The target is peroxisomal trans-2-enoyl-CoA reductase from Mycobacteriaceae.

Target sequence: MTTVVLGPAETLSRALADGVGDVIVVDARATADETMWQTLVVLQTAHSSMAPHGGRIVLILPTIGMAGAATLVNYTTAIEGIRSMAKSAARQWASEGIAVNIVAAPVGLFRSDVDWSHLTAAAVRNDGGLIHSVVETAKFLLRPDIDHLTGETVIVDGGSVMLP

Starting nanobody, numbered sequentially along the chain: QVKLEESGGGSVQTGGSLRLTCAASGRTSGIYAMGWFRQAPGKEREFVSGINIPGGILGYADSVKGRFTISRDNAKNTVDLQMNSLKPEDTAIYYCAALGRIPVGGYGKVENYWGQGTQVTVSS

Here is the predicted structure of the unmutated complex.
């Protein structure tokens, strides 16, 4: 199993590593092309290690990509490109017993230099309880005994962003 | 540390060919993939092509498909980019890149290593 985090996300990544094991961080502050290149390589490397036996891949990424944000076109484009890449991988690798799913969480868990005031729900706190909820959601998606859940995005943000 | 050195850049006329080579040295055992990016004046650095170390081609930018070919020499730790049918739009600084994994207290972090770049100029 492999967990991929759009970083820097140092506190979140450490908590994930303690909870789920193999965690790989891709720093998403780079250009969109660089971020997507790194993520593609990481996903293909995970596929090579899993293809004989199957496995589980979870990507952890910020909700701001789905919501959009002024002045952050490159960042939100990379996030949503990676979410789409994960769906394509889920379809392509399903016959090999590999599931690929996504946890989306508030951008404050990933970096401190982004304005996300347009996404703050009154009930959402960016604290240790939120990190715990992301880790437990990732653990669920990494379970080897759930065979029909793939290509999905689970939003863990207290209801700030909702998919239709 | 990984050191990347590009060679083979230069000037050619439209329709010409160039072959770029990137040689990796240093701690090469941690490299997952190598590839080429390019940067034209006033633009962001963009992906051109890549190859992972098991030998799989990671793809080509749409603008270069059918004209550029990436290949790897395992024995020499080199990656080549054969560029055919060059157009003025291919004018850019071409950078070799490598992707390595670095352990960071409990988890891994990926990091790009970059060459210094080699100029490619395609004249009308």
């Amino acid at each position: 199993m492999t967990t991929v985090v759009l970083g820097p996300a140092e506190t979140l990544s450490r908590a994930l590593a303690d909870g789920v094991g193999d965690v790989i961080v891709v720093d998403a502050r780079a250009t969109a092309d660089e971020t997507m290149w790194q993520t593609l390589v990481v996903l293909q490397t995970a596929h090579s290690s899993m293809a004989p036996h199957g496995g589980r891949i979870v990507l952890i990424l910020p909700t701001i990509g789905m919501a959009g944000a002024a002045t952050l076109v490159n960042y939100t484009t990379a996030i949503e490109g990676i979410r789409s890449m994960a769906k394509s991988a889920a379809r392509q690798w399903a016959s090999e017993g590999i599931a690929v799913n996504i946890v989306a969480a508030p951008v404050g868990l990933f970096r401190s230099d982004v304005d996300w005031s347009h996404l703050t729900a009154a009930a959402v706190r960016n604290d240790g309880g939120l990190i715990h909820s992301v880790v437990e959601t990732a653990k669920f998606l990494l379970r080897p005994d759930i065979d029909h859940l793939t290509g999905e995005t689970v939003i863990v943000d207290g209801g700030s962003v909702m998919l239709p | 540390q990984v050191k990347l050195e590009e060679s083979g850049g230069g000037s050619v006329q439209t329709g010409g060919s160039l072959r770029l080579t990137c040689a990796a040295s240093g701690r090469t055992s941690g490299i997952y993939a190598m590839g080429w990016f390019r940067q034209a004046p006033g633009k962001e650095r963009e992906f051109v092509s890549g190859i992972n170390i098991p030998g799989g081609i990671l793809g080509y930018a749409d603008s270069v498909k059918g004209r550029f070919t990436i290949s790897r020499d395992n024995a020499k730790n080199t990656v080549d980019l054969q560029m055919n049918s060059l157009k003025p739009e291919d004018t850019a600084i071409y950078y070799c890149a490598a992707l390595g994994r670095i352990p960071v207290g409990g988890y891994g972090k990926v990091e790009n290593y970059w060459g210094q770049g080699t100029q490619v100029t395609v004249s009308s």

All structures here are predicted, and every binding outcome is computed from them rather than measured.

## Variant 1

Problem: Binder I57 has no steady target contact, G108 makes backbone hydrogen bonds with target V23 and V25, and K109 grazes V25. What verdict would you give I57P, G108S and K109R together?

Solution: Neutral; predicted binding is flat, and the swaps are dropped. R109 rests against target V25, while binder L58 loses target V41. S108 keeps the hydrogen bonds, which need only main-chain atoms.

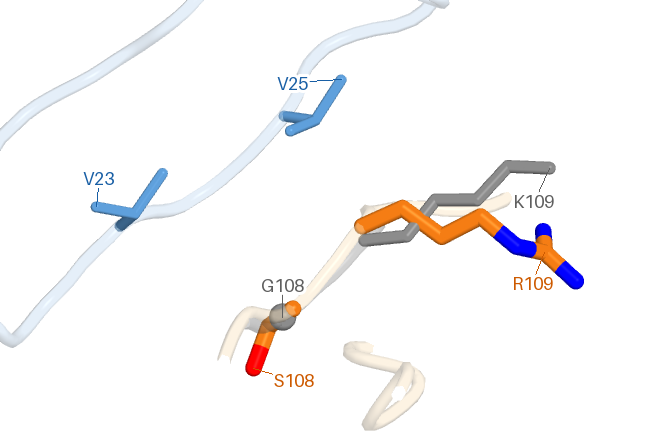
G108S and K109R beside target V23 and V25, with old side chains gray, new ones orange and target residues blue. Here and below, any dashes link polar atoms that lie close in one sampled model; a bond that most other predictions lack is treated as absent in the text.

## Variant 2

Problem: Binder G35, in CDR1, just brushes target W37. Is G35H a gain, a loss or a wash?

Solution: A large predicted loss. H35 hydrogen-bonds to target T45, but the nanobody sits differently. The original pose probably lacks room for the ring.

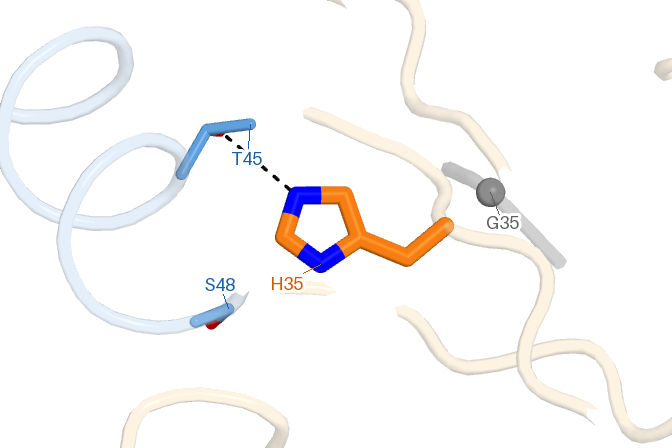
G35H near target T45 and S48, with the old binder laid onto the new pose.

## Variant 3

Problem: Binder K109, in CDR3, grazes target V25. Is K109V better, worse or the same as the best design so far?

Solution: About the same in prediction, so lysine stays. Valine also scarcely reaches target V25, suggesting this side chain matters little. Binder Y107 picks up target A17.

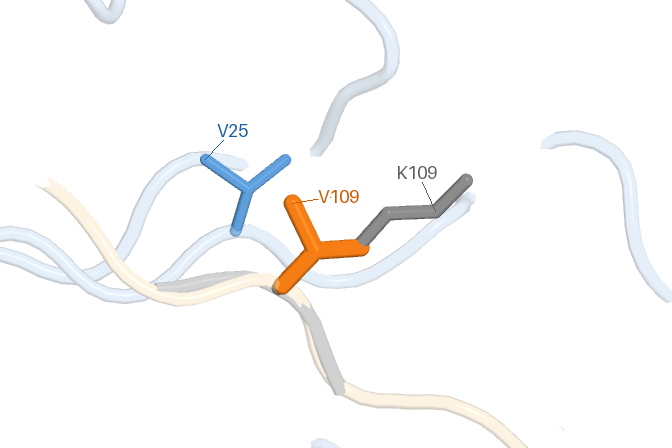
K109V beside target V25.

## Variant 4

Problem: Binder G30 has no steady contact, N52 skims target Q44, and G108 pairs with target V23 and V25. With G30S, N52D and G108S, would binding suffer?

Solution: No, it is predicted to hold steady; none is kept. S30 and D52 make no lasting contact, and binder E44 and L58 lose target N74 and V41, respectively. The preserved backbone pairing at S108 may matter more.

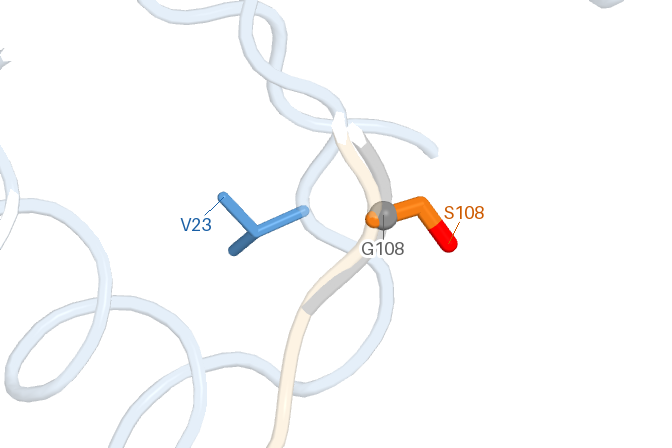
G108S beside target V23.

## Variant 5

Problem: Binder Y107, in CDR3, lies against target helix residues S13 and R14 and strand residues V23 and V25. How does Y107W change binding?

Solution: It leaves predicted binding as is, and tyrosine stays. The larger ring also reaches target E10 and A17, but tyrosine may already cover the useful surface.

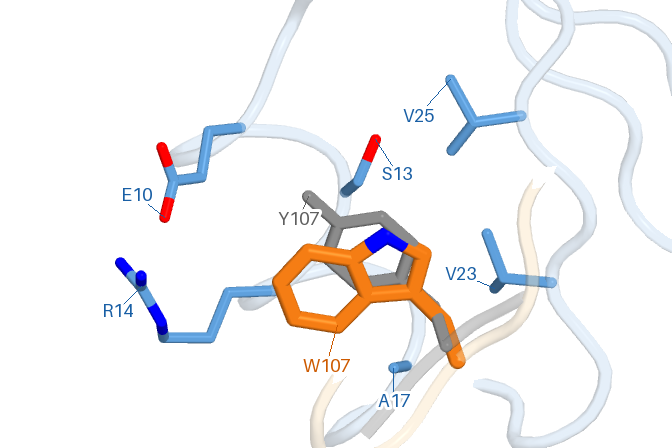
Y107W among target E10, S13, R14, A17, V23 and V25.

## Variant 6

Problem: In CDR3, L99 touches target W37, Q38 and V41. Binder R101 salt-bridges target D22 and touches I24, while binder V110 bonds to target V25's backbone and touches V26 and Q38. What is your verdict on L99F, R101A and V110M?

Solution: Unfavourable; predicted binding goes down. M110 keeps the backbone bond, but F99 loses target W37 and Q38, and A101 cannot form the salt bridge. Either loss could contribute.

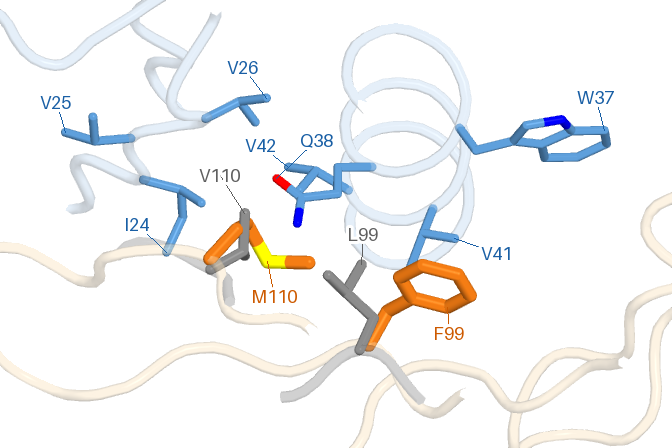
V110M and L99F near target I24, V25, V26, W37, Q38, V41 and V42.

## Variant 7

Problem: Binder L99 meets the target's W37 helix, R101 pairs with target D22, and G105 grazes target R14. Are L99Y, R101K and G105N a gain, a loss or a wash?

Solution: A predicted loss. N105 settles against target R14, but Y99 touches only target V41 and V42, and K101 loses the salt bridge. A ring may fit poorly at 99, though no swap is isolated.

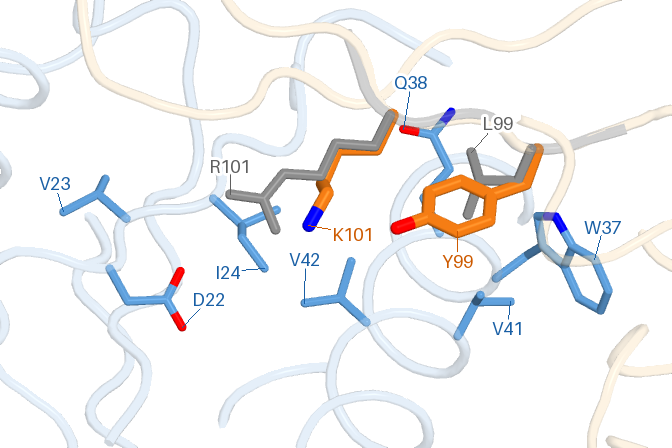
L99Y and R101K near target D22, I24, W37, Q38, V41 and V42.

## Variant 8

Problem: Binder Y107 covers target S13, R14, V23 and V25. Is Y107F better, worse or the same as the best design so far?

Solution: Predicted to be about the same, so it is not adopted. Phenylalanine keeps those contacts, suggesting the hydroxyl is dispensable.

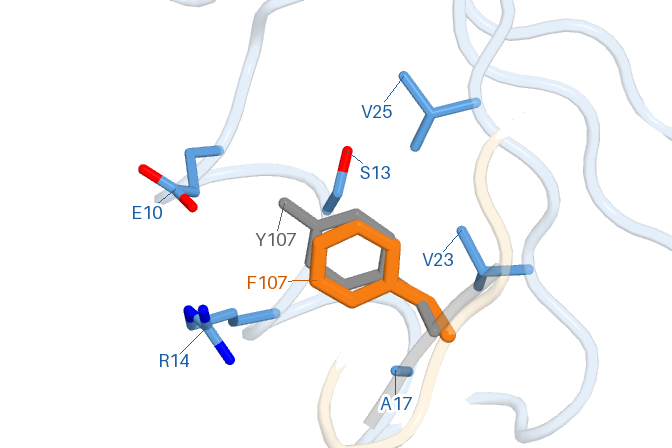
Y107F among target E10, S13, R14, A17, V23 and V25.

## Variant 9

Problem: Binder L58 and L99 both touch target W37 and V41, and Y107 lies between the target's R14 helix and V23 strand. With L58F, L99W and Y107K, would binding suffer?

Solution: Yes, predicted binding suffers badly. No reliable pose emerges, so contacts cannot explain it. Crowding near target W37 and losing the ring at binder 107 are both plausible causes.

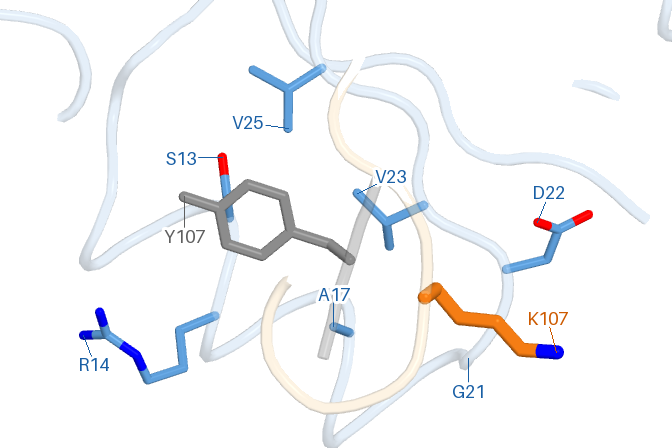
Y107K near target S13, R14, A17, V23 and V25.

## Variant 10

Problem: Binder L99 nestles against target W37, Q38 and V41. How does L99M alone change binding?

Solution: It leaves modelled binding about unchanged, and leucine stays. Methionine keeps the same partners, probably because its flexible, nonpolar chain fills a similar space.

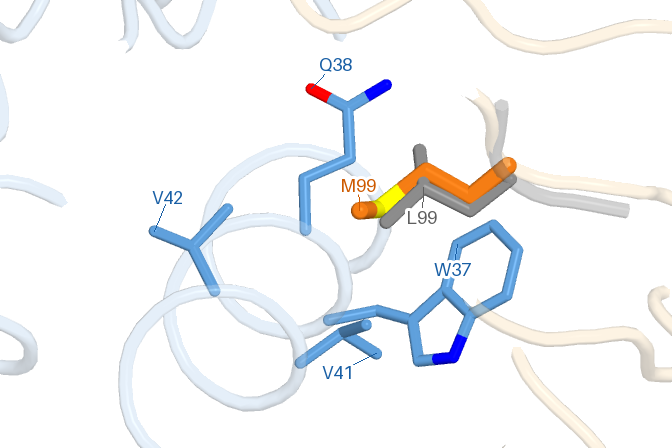
L99M beside target W37, Q38, V41 and V42.

## Variant 11

Problem: Binder P54, in CDR2, has no steady contact. In CDR3, G106 skims target A17 and G108 pairs with target V23 and V25. What verdict would you give P54R, G106P and G108Y?

Solution: Favourable; predicted binding goes up, and all three carry forward. R54 hydrogen-bonds to target S48, P106 presses against target R14 and A17, and Y108 keeps the backbone pairing. Replacing glycines may stiffen the loop, but no single swap can claim the credit. Binder R101 loses target D22 and I24, so its salt bridge appears inessential.

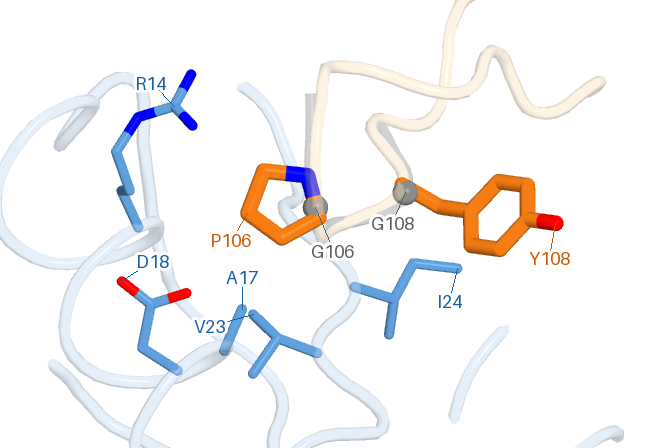
G108Y and G106P near target R14, A17, D18, V23 and I24.

## Variant 12

Problem: In the best design so far, L99 still touches target W37, Q38 and V41. Is L99E a gain, a loss or a wash?

Solution: A large predicted loss, with no trustworthy pose. Burying a carboxylate against this largely nonpolar patch is probably too costly.

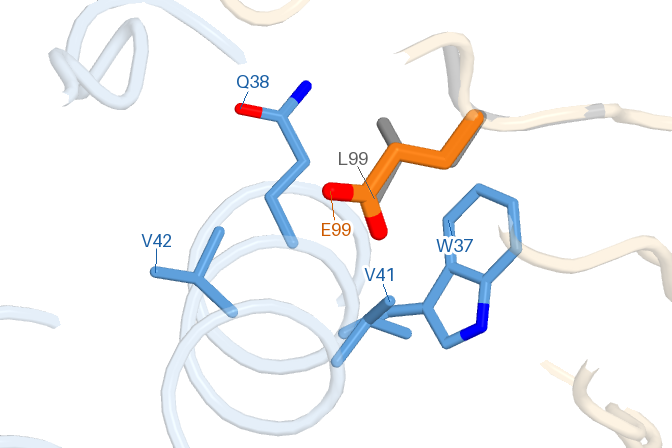
L99E laid onto the earlier design's pose, beside target W37, Q38, V41 and V42.

## Variant 13

Problem: Binder Y107 still covers target S13, R14, V23 and V25. Is Y107D better, worse or the same as the best design so far?

Solution: Worse, by prediction. D107 makes no steady contact, and binder Y108 loses its bond to target V23. A new salt bridge from binder K109 to target E10 does not compensate. Since phenylalanine and tryptophan are tolerated, an aromatic ring likely anchors this loop.

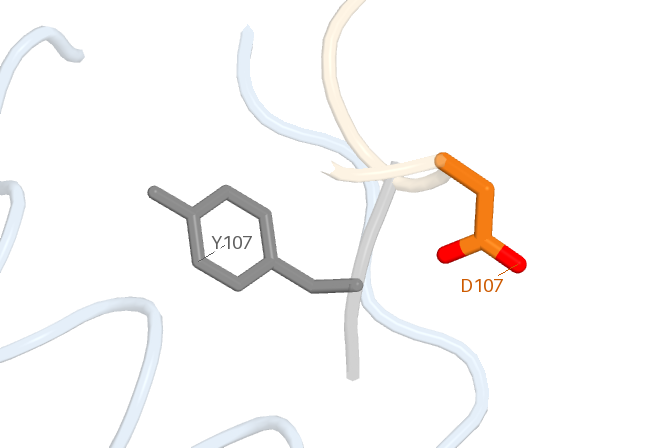
Y107D with the old binder laid onto the new pose and no target residue close enough to draw.

## Variant 14

Problem: Binder Y32, in CDR1, leans on target I24 and V41. If Y32L were made, would binding suffer?

Solution: No, predicted binding improves, and the swap is kept. L32 touches only target V41, while binder V110 gains target V42. The smaller side chain may let CDR3 settle closer, though contacts alone do not establish why.

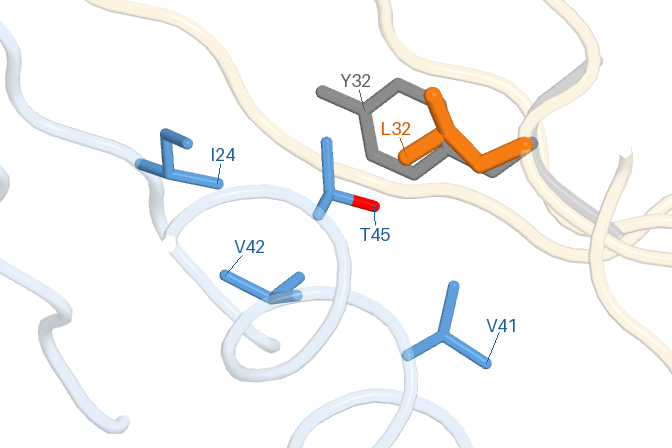
Y32L near target I24, V41, V42 and T45.

## Variant 15

Problem: Binder L58, in CDR2, now touches target L40, V41 and Q44. How does L58N change binding?

Solution: It boosts predicted binding and is kept. N58 stays against target L40 and hydrogen-bonds to target W37. That directional bond plausibly outweighs the lost packing.

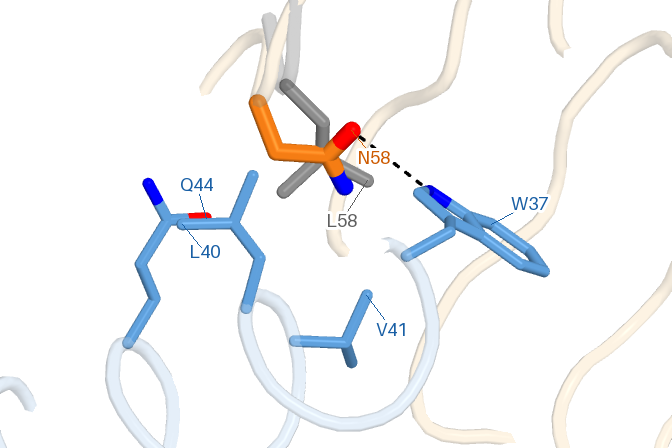
L58N beside target W37, L40, V41 and Q44.

## What this target wants

The best design overall carries Y32L, P54R, L58N, G106P and G108Y, and is predicted to bind far better than the start.

Final sequence: QVKLEESGGGSVQTGGSLRLTCAASGRTSGILAMGWFRQAPGKEREFVSGINIRGGINGYADSVKGRFTISRDNAKNTVDLQMNSLKPEDTAIYYCAALGRIPVGPYYKVENYWGQGTQVTVSS

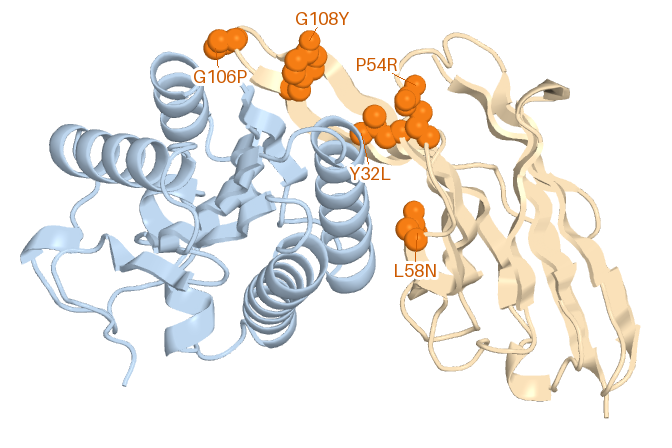
The final complex, with the target pale blue, the binder pale orange and changed side chains as orange spheres.

On the target helix bearing W37, Q38 and V41, the predictions favor leucine or methionine at binder 99, leucine over tyrosine at 32, and a hydrogen-bonding asparagine at 58. Binder F37, F47, N112 and W114 also meet this helix, though no variant tests them.

Along target V23 and V25, they favor backbone pairing through binder 108 and 110, with an aromatic ring at 107. Binder R54, P106 and Y108 are favored as a set, although R54's bond to target S48 is absent from the final model.

The predictions argue against an acidic residue at binder 99 or 107 and histidine at 35. Aromatic rings at 99 also look unfavourable, but appear only alongside other swaps.